The target was a Streptomyces killer toxin-like beta/gamma crystallin domain-containing protein from Sordariomycetes, possibly just one domain of it.

Target sequence: MVRITAASVLAVAATYLQSVSAIKEIDLFSCFGDTQVGINKYFSLGTRAPTDSRVIFRCWADAGETNIDVGNVVTYNSGNNAGFLEYEPGDGWLYRHNFGKNVWNNTRNGKGWGAVVKIHIN

Starting nanobody (VHH), numbered sequentially along the chain: QVQLQESGGGLVQPGGSLRLSCTASESLSSLNSVGWYRQISGKERELVARIVIKTGSADYSDSVKGRFTITRDNTKNTVYLQMNSLKRGDTAVYYCNAIIFEGGGVYVIWGQGTQVTVSS

Predicted structure:
Amino acid sequence: MVRITAASVLAVAATYLQSVSAIKEIDLFSCFGDTQVGINKYFSLGTRAPTDSRVIFRCWADAGETNIDVGNVVTYNSGNNAGFLEYEPGDGWLYRHNFGKNVWNNTRNGKGWGAVVKIHIN
Amino acid sequence: QVQLQESGGGLVQPGGSLRLSCTASESLSSLNSVGWYRQISGKERELVARIVIKTGSADYSDSVKGRFTITRDNTKNTVYLQMNSLKRGDTAVYYCNAIIFEGGGVYVIWGQGTQVTVSS
């Protein structure tokens, strides 16, 4: 008797559990306020509302993947992380952007990122 | 509004040294941290070093550890980047930034940049 179904379920569950991880949004003081741990460690998105001249940041800790809904993204800082983000710039299409560690990206060729809808940290 | 001004860039031979300065228009004590980034032509800005103003604690990218040192002088409102044993791959525009906590938000201010060219 072949136990393919049980092995397939365990393999899928194991793969799914490994891709579902501890990634979580953290508060800004935890992100930026500790000695070098913050800005050099965590992934962050910078947002700017159309009526606001200042960029406001949101940060995520730990590896994994999460769906989000963050609009008006104008920059990201990868911290000590490689991974990807998925974004909708407003043209009706979804795109994926891969990033390496220690990058502060100001713009997408001056256009901004629009809405970021997924983050994956390796 | 806080402004940052970099200085000290220039042309230097491989193996040489330069010291960059990042001077704030207000007291450094109003800043959370100051960092140096560099942009090699055709690439994104990458971290070089960052210093926490309150404590003086510093961190460095792997590519510059042991060669570069970041320090602060609160009396001059200036953060320095001492760059020793320079290599051609260190050629870039160097930018400083400051992280500021204000009104429940986190804000970033960038300087205008200073060119460092390592060439024989």

All structures and effects described here are computed predictions that have not been verified by measurement.

Round 1 placed N32T (CDR1), V52L (CDR2) and Y107D (CDR3) in the binder, which was predicted to weaken binding greatly. Originally, N32 grazed target F32 and G33, V52 rested on target T35, and Y107 lay against target R54. The variant had no reliable pose, and no single mutation could be blamed. The starting design remained the current lead.

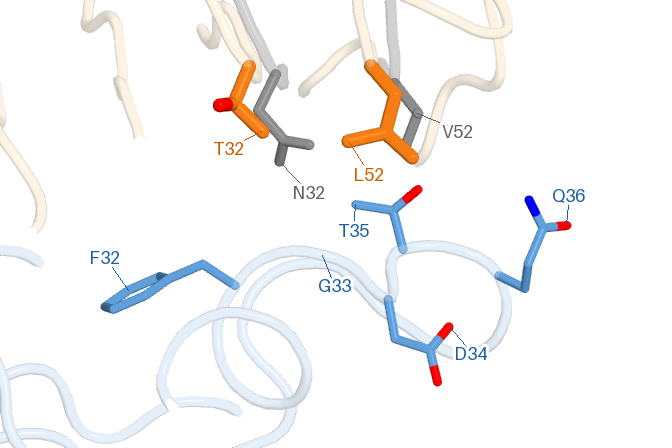
V52L and N32T near target F32 through Q36, with old side chains in gray, new ones in orange and target residues in blue. These views use one predicted model apiece and draw its polar contacts as dashes; the text follows the consensus of the predictions, so the two can differ.

In round 2, R50F, V52T and Y107T appeared to leave the modelled binder much worse at binding. R50, in CDR2, had packed against target I39. The set removed its charge and shrank the side chain facing target R54, but without a credible complex these effects could not be separated. All were dropped.

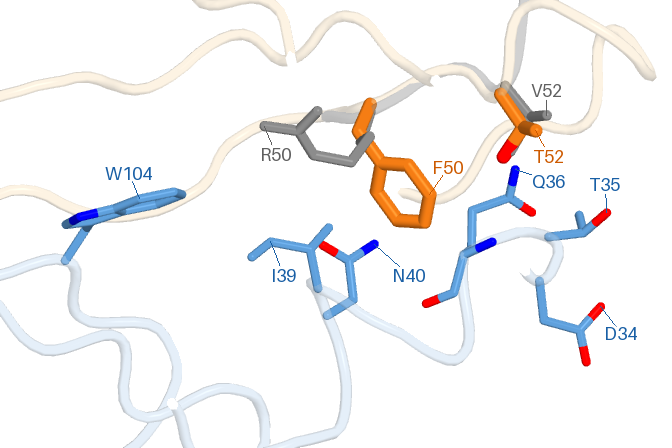
R50F and V52T, overlaid on the earlier pose, near target D34, T35, Q36, I39 and N40.

Predicted affinity after V108M, in round 3, was reduced. This CDR3 valine sat against target F57 and W104, both aromatic strand residues. Methionine gave no dependable pose, perhaps because the spot suits a compact side chain, and valine stayed.

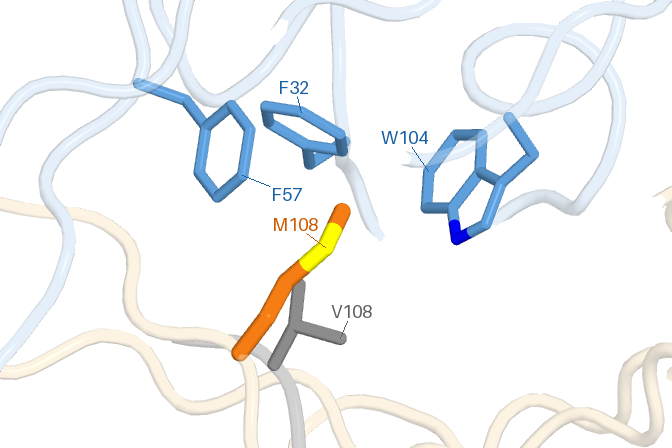
V108M beside target F32, F57 and W104.

The round 4 complex, bearing V52I, I99P and F101W, was likely far looser than with the current lead. In CDR3, I99 had packed on target F32, and F101 on target F29 and F32, both helical. Proline restricts the backbone and tryptophan needs more room, so either might have disturbed this hydrophobic patch. The binder could not be placed with confidence, and the set was discarded.

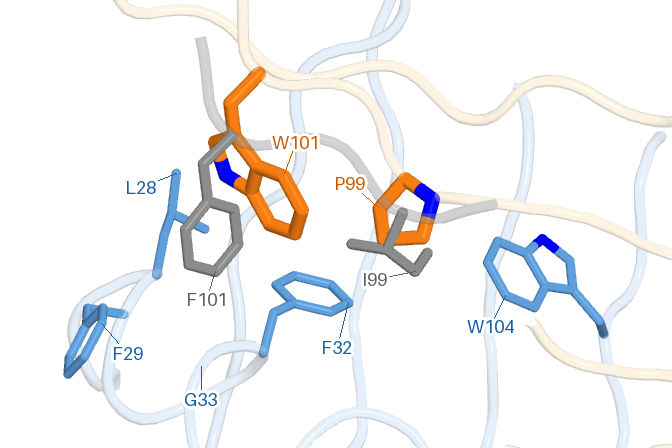
F101W and I99P, overlaid on the earlier pose, near target L28, F29, F32 and G33.

Round 5 put F101Y, V106A and Y107D in CDR3, which was predicted to strengthen binding. Y101 kept the packing on target F29 and F32 and added a hydrogen bond to the target G33 backbone, as did binder N32. A106 still touched target F32 but no longer reached L28. D107 replaced packing on target R54 with a salt bridge, a natural pairing of charges. Credit could not be divided, but Y107D, also present in round 1, was evidently tolerable here. This became the current lead.

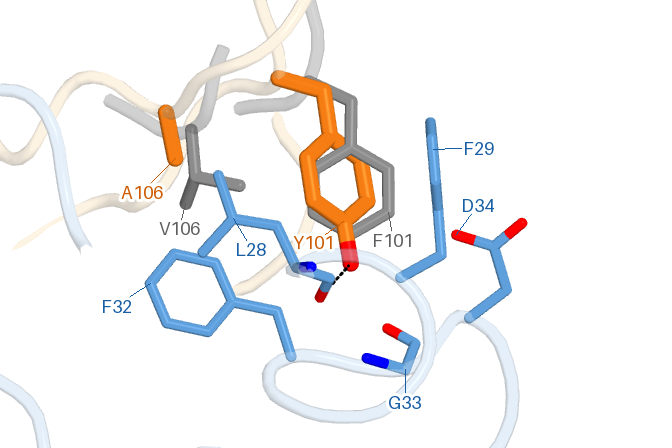
F101Y and V106A beside target L28, F29, F32, G33 and D34.

In round 6, I99L, E102F and D107G appeared to make the modelled binder far poorer at binding. I99 had been packing on target F32 and I39, while E102 by now only brushed target R54. Glycine could not keep D107's salt bridge, one of several possible causes. No trustworthy pose emerged, and the lead was unchanged.

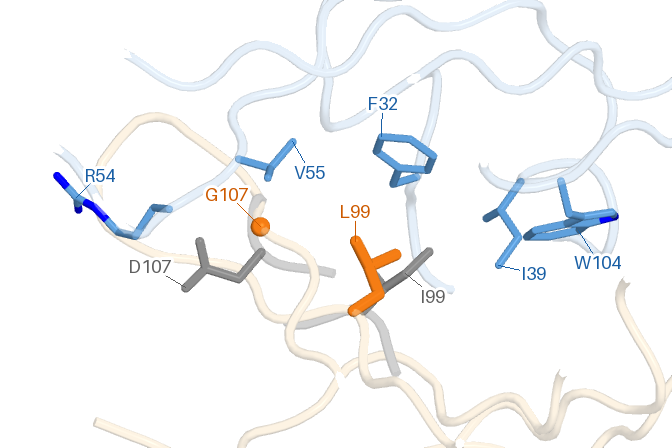
I99L and D107G near target F32, I39, R54, V55 and W104.

Computed affinity after I99Y, in round 7, was sharply reduced, with no convincing complex. A bulky ring with a polar tip may have fitted poorly where isoleucine met target F32 and I39. I99 was retained.

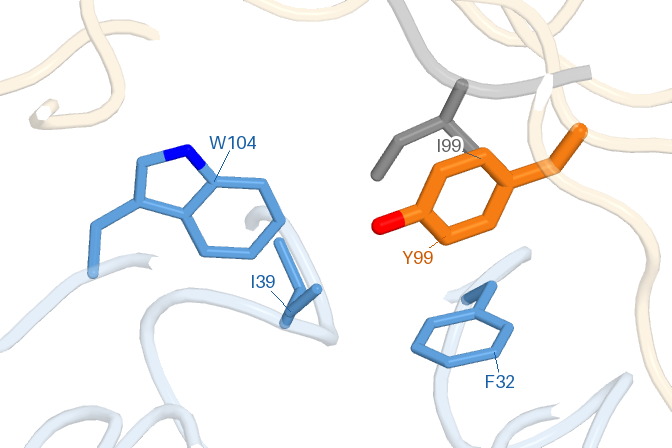
I99Y beside target F32, I39 and W104.

With E102Y in CDR3, the round 8 complex was likely much tighter than with the current lead. Where glutamate had hardly reached target R54, tyrosine packed against it, and aromatic rings often sit well on arginine. Other contacts shifted too. Binder I99 gained target W104, and Y101 gained target L28 and G33, while binder V52, T55 and D59 lost target Q36, T35 and V37, respectively. The benefit may thus have come partly from reseating CDR3. The mutation was carried forward.

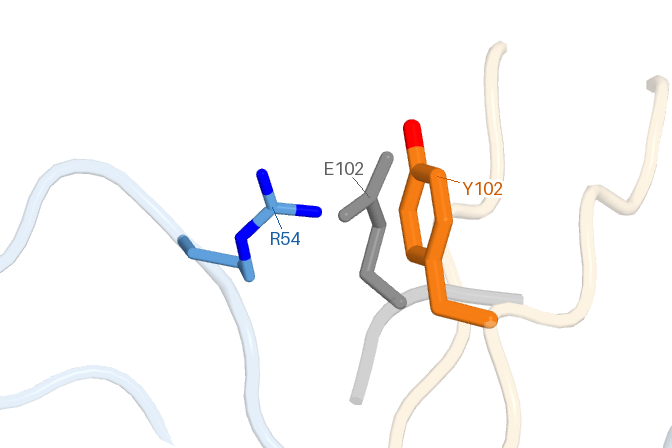
E102Y beside target R54.

Round 9 introduced Y102F into the binder's CDR3, which was predicted to weaken binding severely. Phenylalanine still packed on target R54, and the only contact lost was between binder Y101 and target G33. The hydroxyl seemed to matter, though the contacts did not explain so large an effect. Y102 stayed.

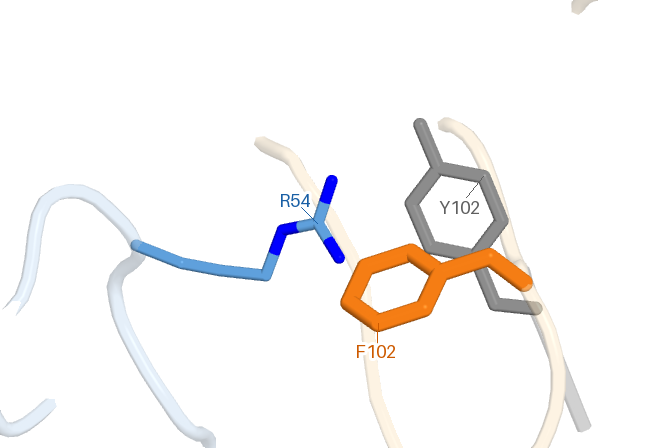
Y102F beside target R54.

In round 10, V52K appeared to leave the modelled binder much worse at binding. The CDR2 valine had only skimmed target D34 and V37. Lysine might in principle have paired with that aspartate, but no reliable pose was found. A long, charged side chain may not have suited the spot, and it was not kept.

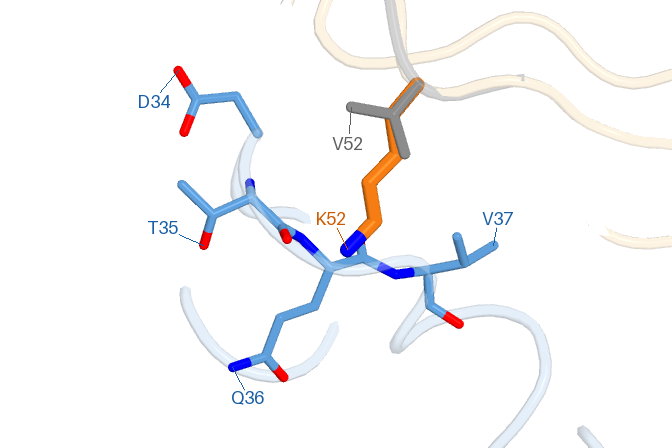
V52K, overlaid on the earlier pose, near target D34, T35, Q36 and V37.

Expected affinity after N32V, in round 11, was greatly reduced. The CDR1 asparagine had rested against target D34, and the valine variant could not be confidently placed. A wholly nonpolar side chain may have been a poor neighbor for that acidic loop residue. The lead kept N32.

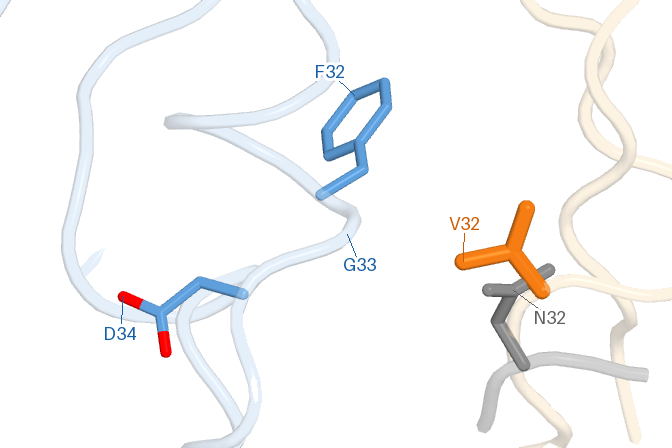
N32V beside target F32, G33 and D34.

The round 12 complex, with N32T, V52L and Y102S, was likely far looser than with the current lead. The first two mutations faced the target loop around D34, while serine removed the ring lying on target R54. Losing that tyrosine was a plausible cause given round 9, but it was not isolated and there was no credible pose to inspect. The set was dropped.

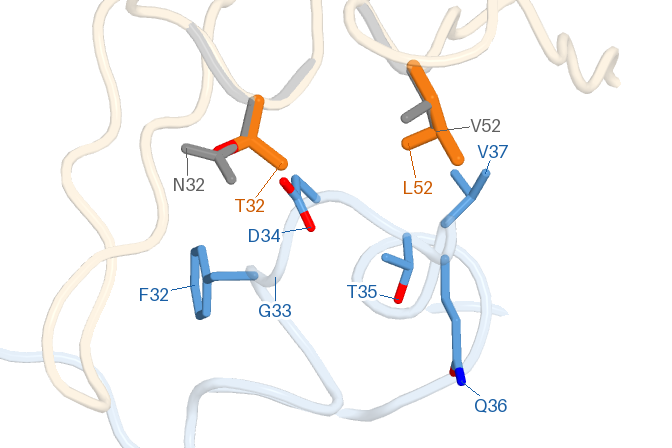
V52L and N32T, overlaid on the earlier pose, near target F32 through V37.

Round 13 put D107S in the binder's CDR3, which was predicted to weaken binding greatly. Uncharged serine could not maintain the salt bridge to target R54, and no dependable pose remained. This suggested that the charge mattered in this lead, which kept D107.

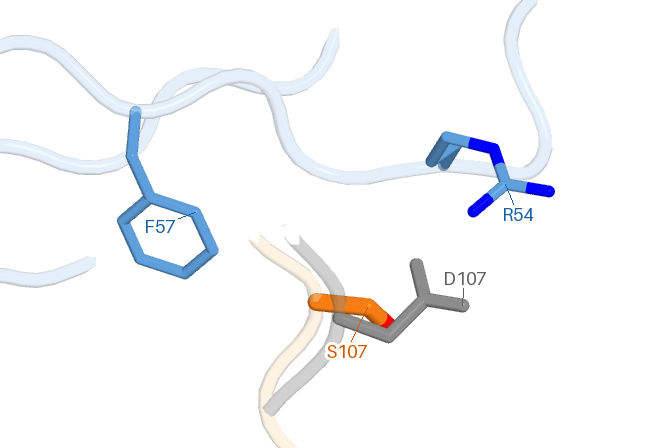
D107S, overlaid on the earlier pose, near target R54 and F57.

In round 14, N32T, V52L and G105Q appeared to leave the modelled binder better at binding. T32 packed on target G33 as well as D34, and the longer L52 settled against target D34, Q36 and V37. In CDR3, G105 had scarcely touched target L28, whereas Q105 hydrogen-bonded to target R54. Binder D59 regained target V37 and N97 gained target W104, although Y102 left target R54. Since N32T and V52L had also featured in rounds 1 and 12, their effect seemed to depend on the accompanying mutations. All three entered the current lead.

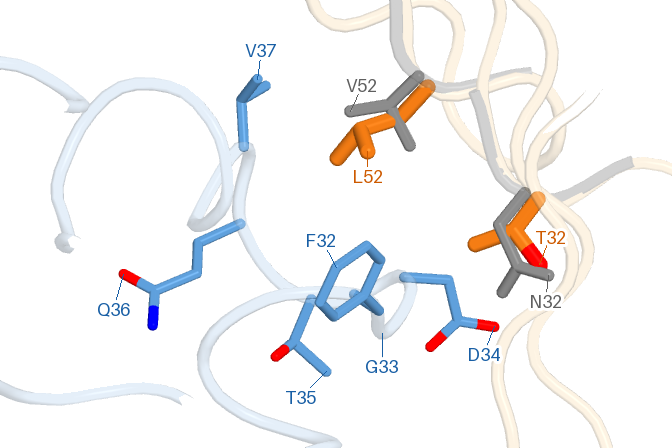
V52L and N32T beside target F32 through V37.

Predicted affinity after V108F, in round 15, was sharply reduced, and the complex could not be modelled with confidence. As with methionine, the larger side chain probably crowded the space by target F57 and W104. V108 was retained.

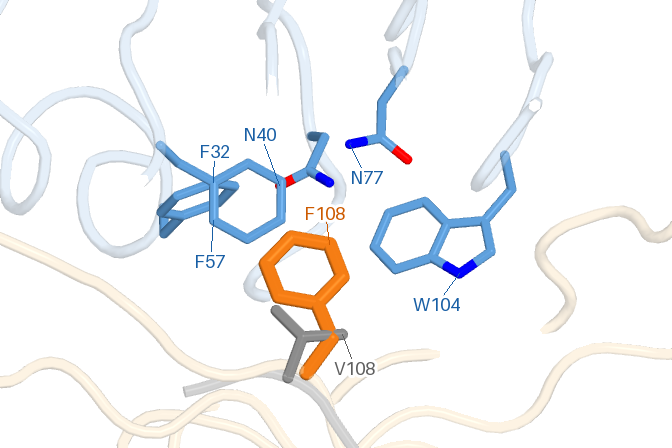
V108F near target F32, N40, F57, N77 and W104.

With I99L, the round 16 complex was likely much looser than with the current lead, and no convincing pose was found. Leucine matches isoleucine in size but branches differently, so the fit against target F32 and I39 seemed to depend on shape as well as hydrophobicity. I99 stayed.

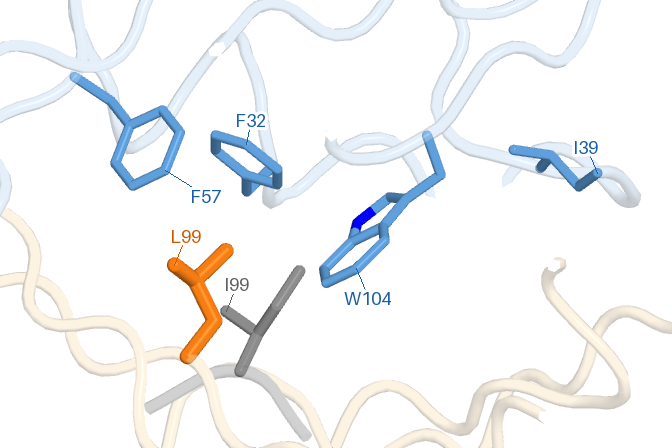
I99L beside target F32, I39, F57 and W104.

The best design overall was that of round 14, carrying N32T, V52L, F101Y, E102Y, G105Q, V106A and Y107D. It had a confidently modelled interface and was predicted to bind far better than the start.

Final sequence: QVQLQESGGGLVQPGGSLRLSCTASESLSSLTSVGWYRQISGKERELVARILIKTGSADYSDSVKGRFTITRDNTKNTVYLQMNSLKRGDTAVYYCNAIIYYGGQADVIWGQGTQVTVSS

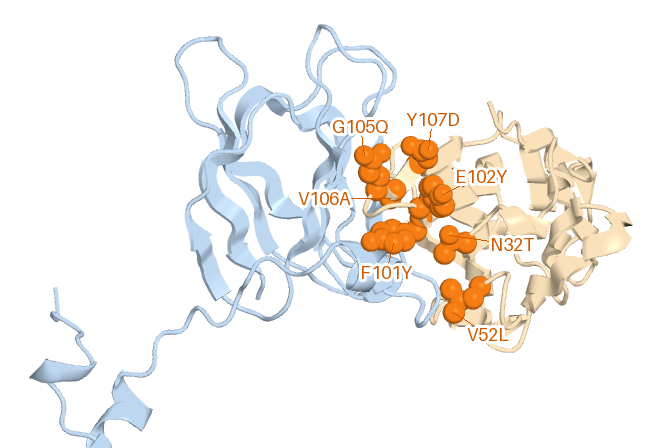
The whole final complex, with the target pale blue, the binder pale orange and side chains that differ from the start as orange spheres.

The predictions favored a closely fitted hydrophobic core in CDR3: isoleucine at binder position 99 against target F32 and I39, valine at 108 against target F57 and W104, and tyrosine at 101 over target L28, F29, F32 and G33. Alanine sufficed at 106.

Around target R54, they favored tyrosine at binder 102, aspartate at 107 and, as part of a set, glutamine at 105. Of these, only Q105 showed a contact with R54 in the final model, so the earlier roles of Y102 and D107 may have changed. Along the target loop from G33 to V37, the best design offered a small polar threonine at binder 32, a leucine at 52, and a salt bridge from binder K54 to target D34.

The framework contacts were never varied but persisted in the models. Binder R45 and L47 made backbone hydrogen bonds with target W104 and N102, respectively, binder Y37 and W110 packed on target W104, and binder E44 hydrogen-bonded to target N105. In CDR2, R50 lay on target V37 and I39, and D59 hydrogen-bonded to target N40.

The predictions argued against enlarging or reshaping binder residues 99 and 108, removing the hydroxyl at 102, replacing D107 with serine, and placing valine at 32 or lysine at 52.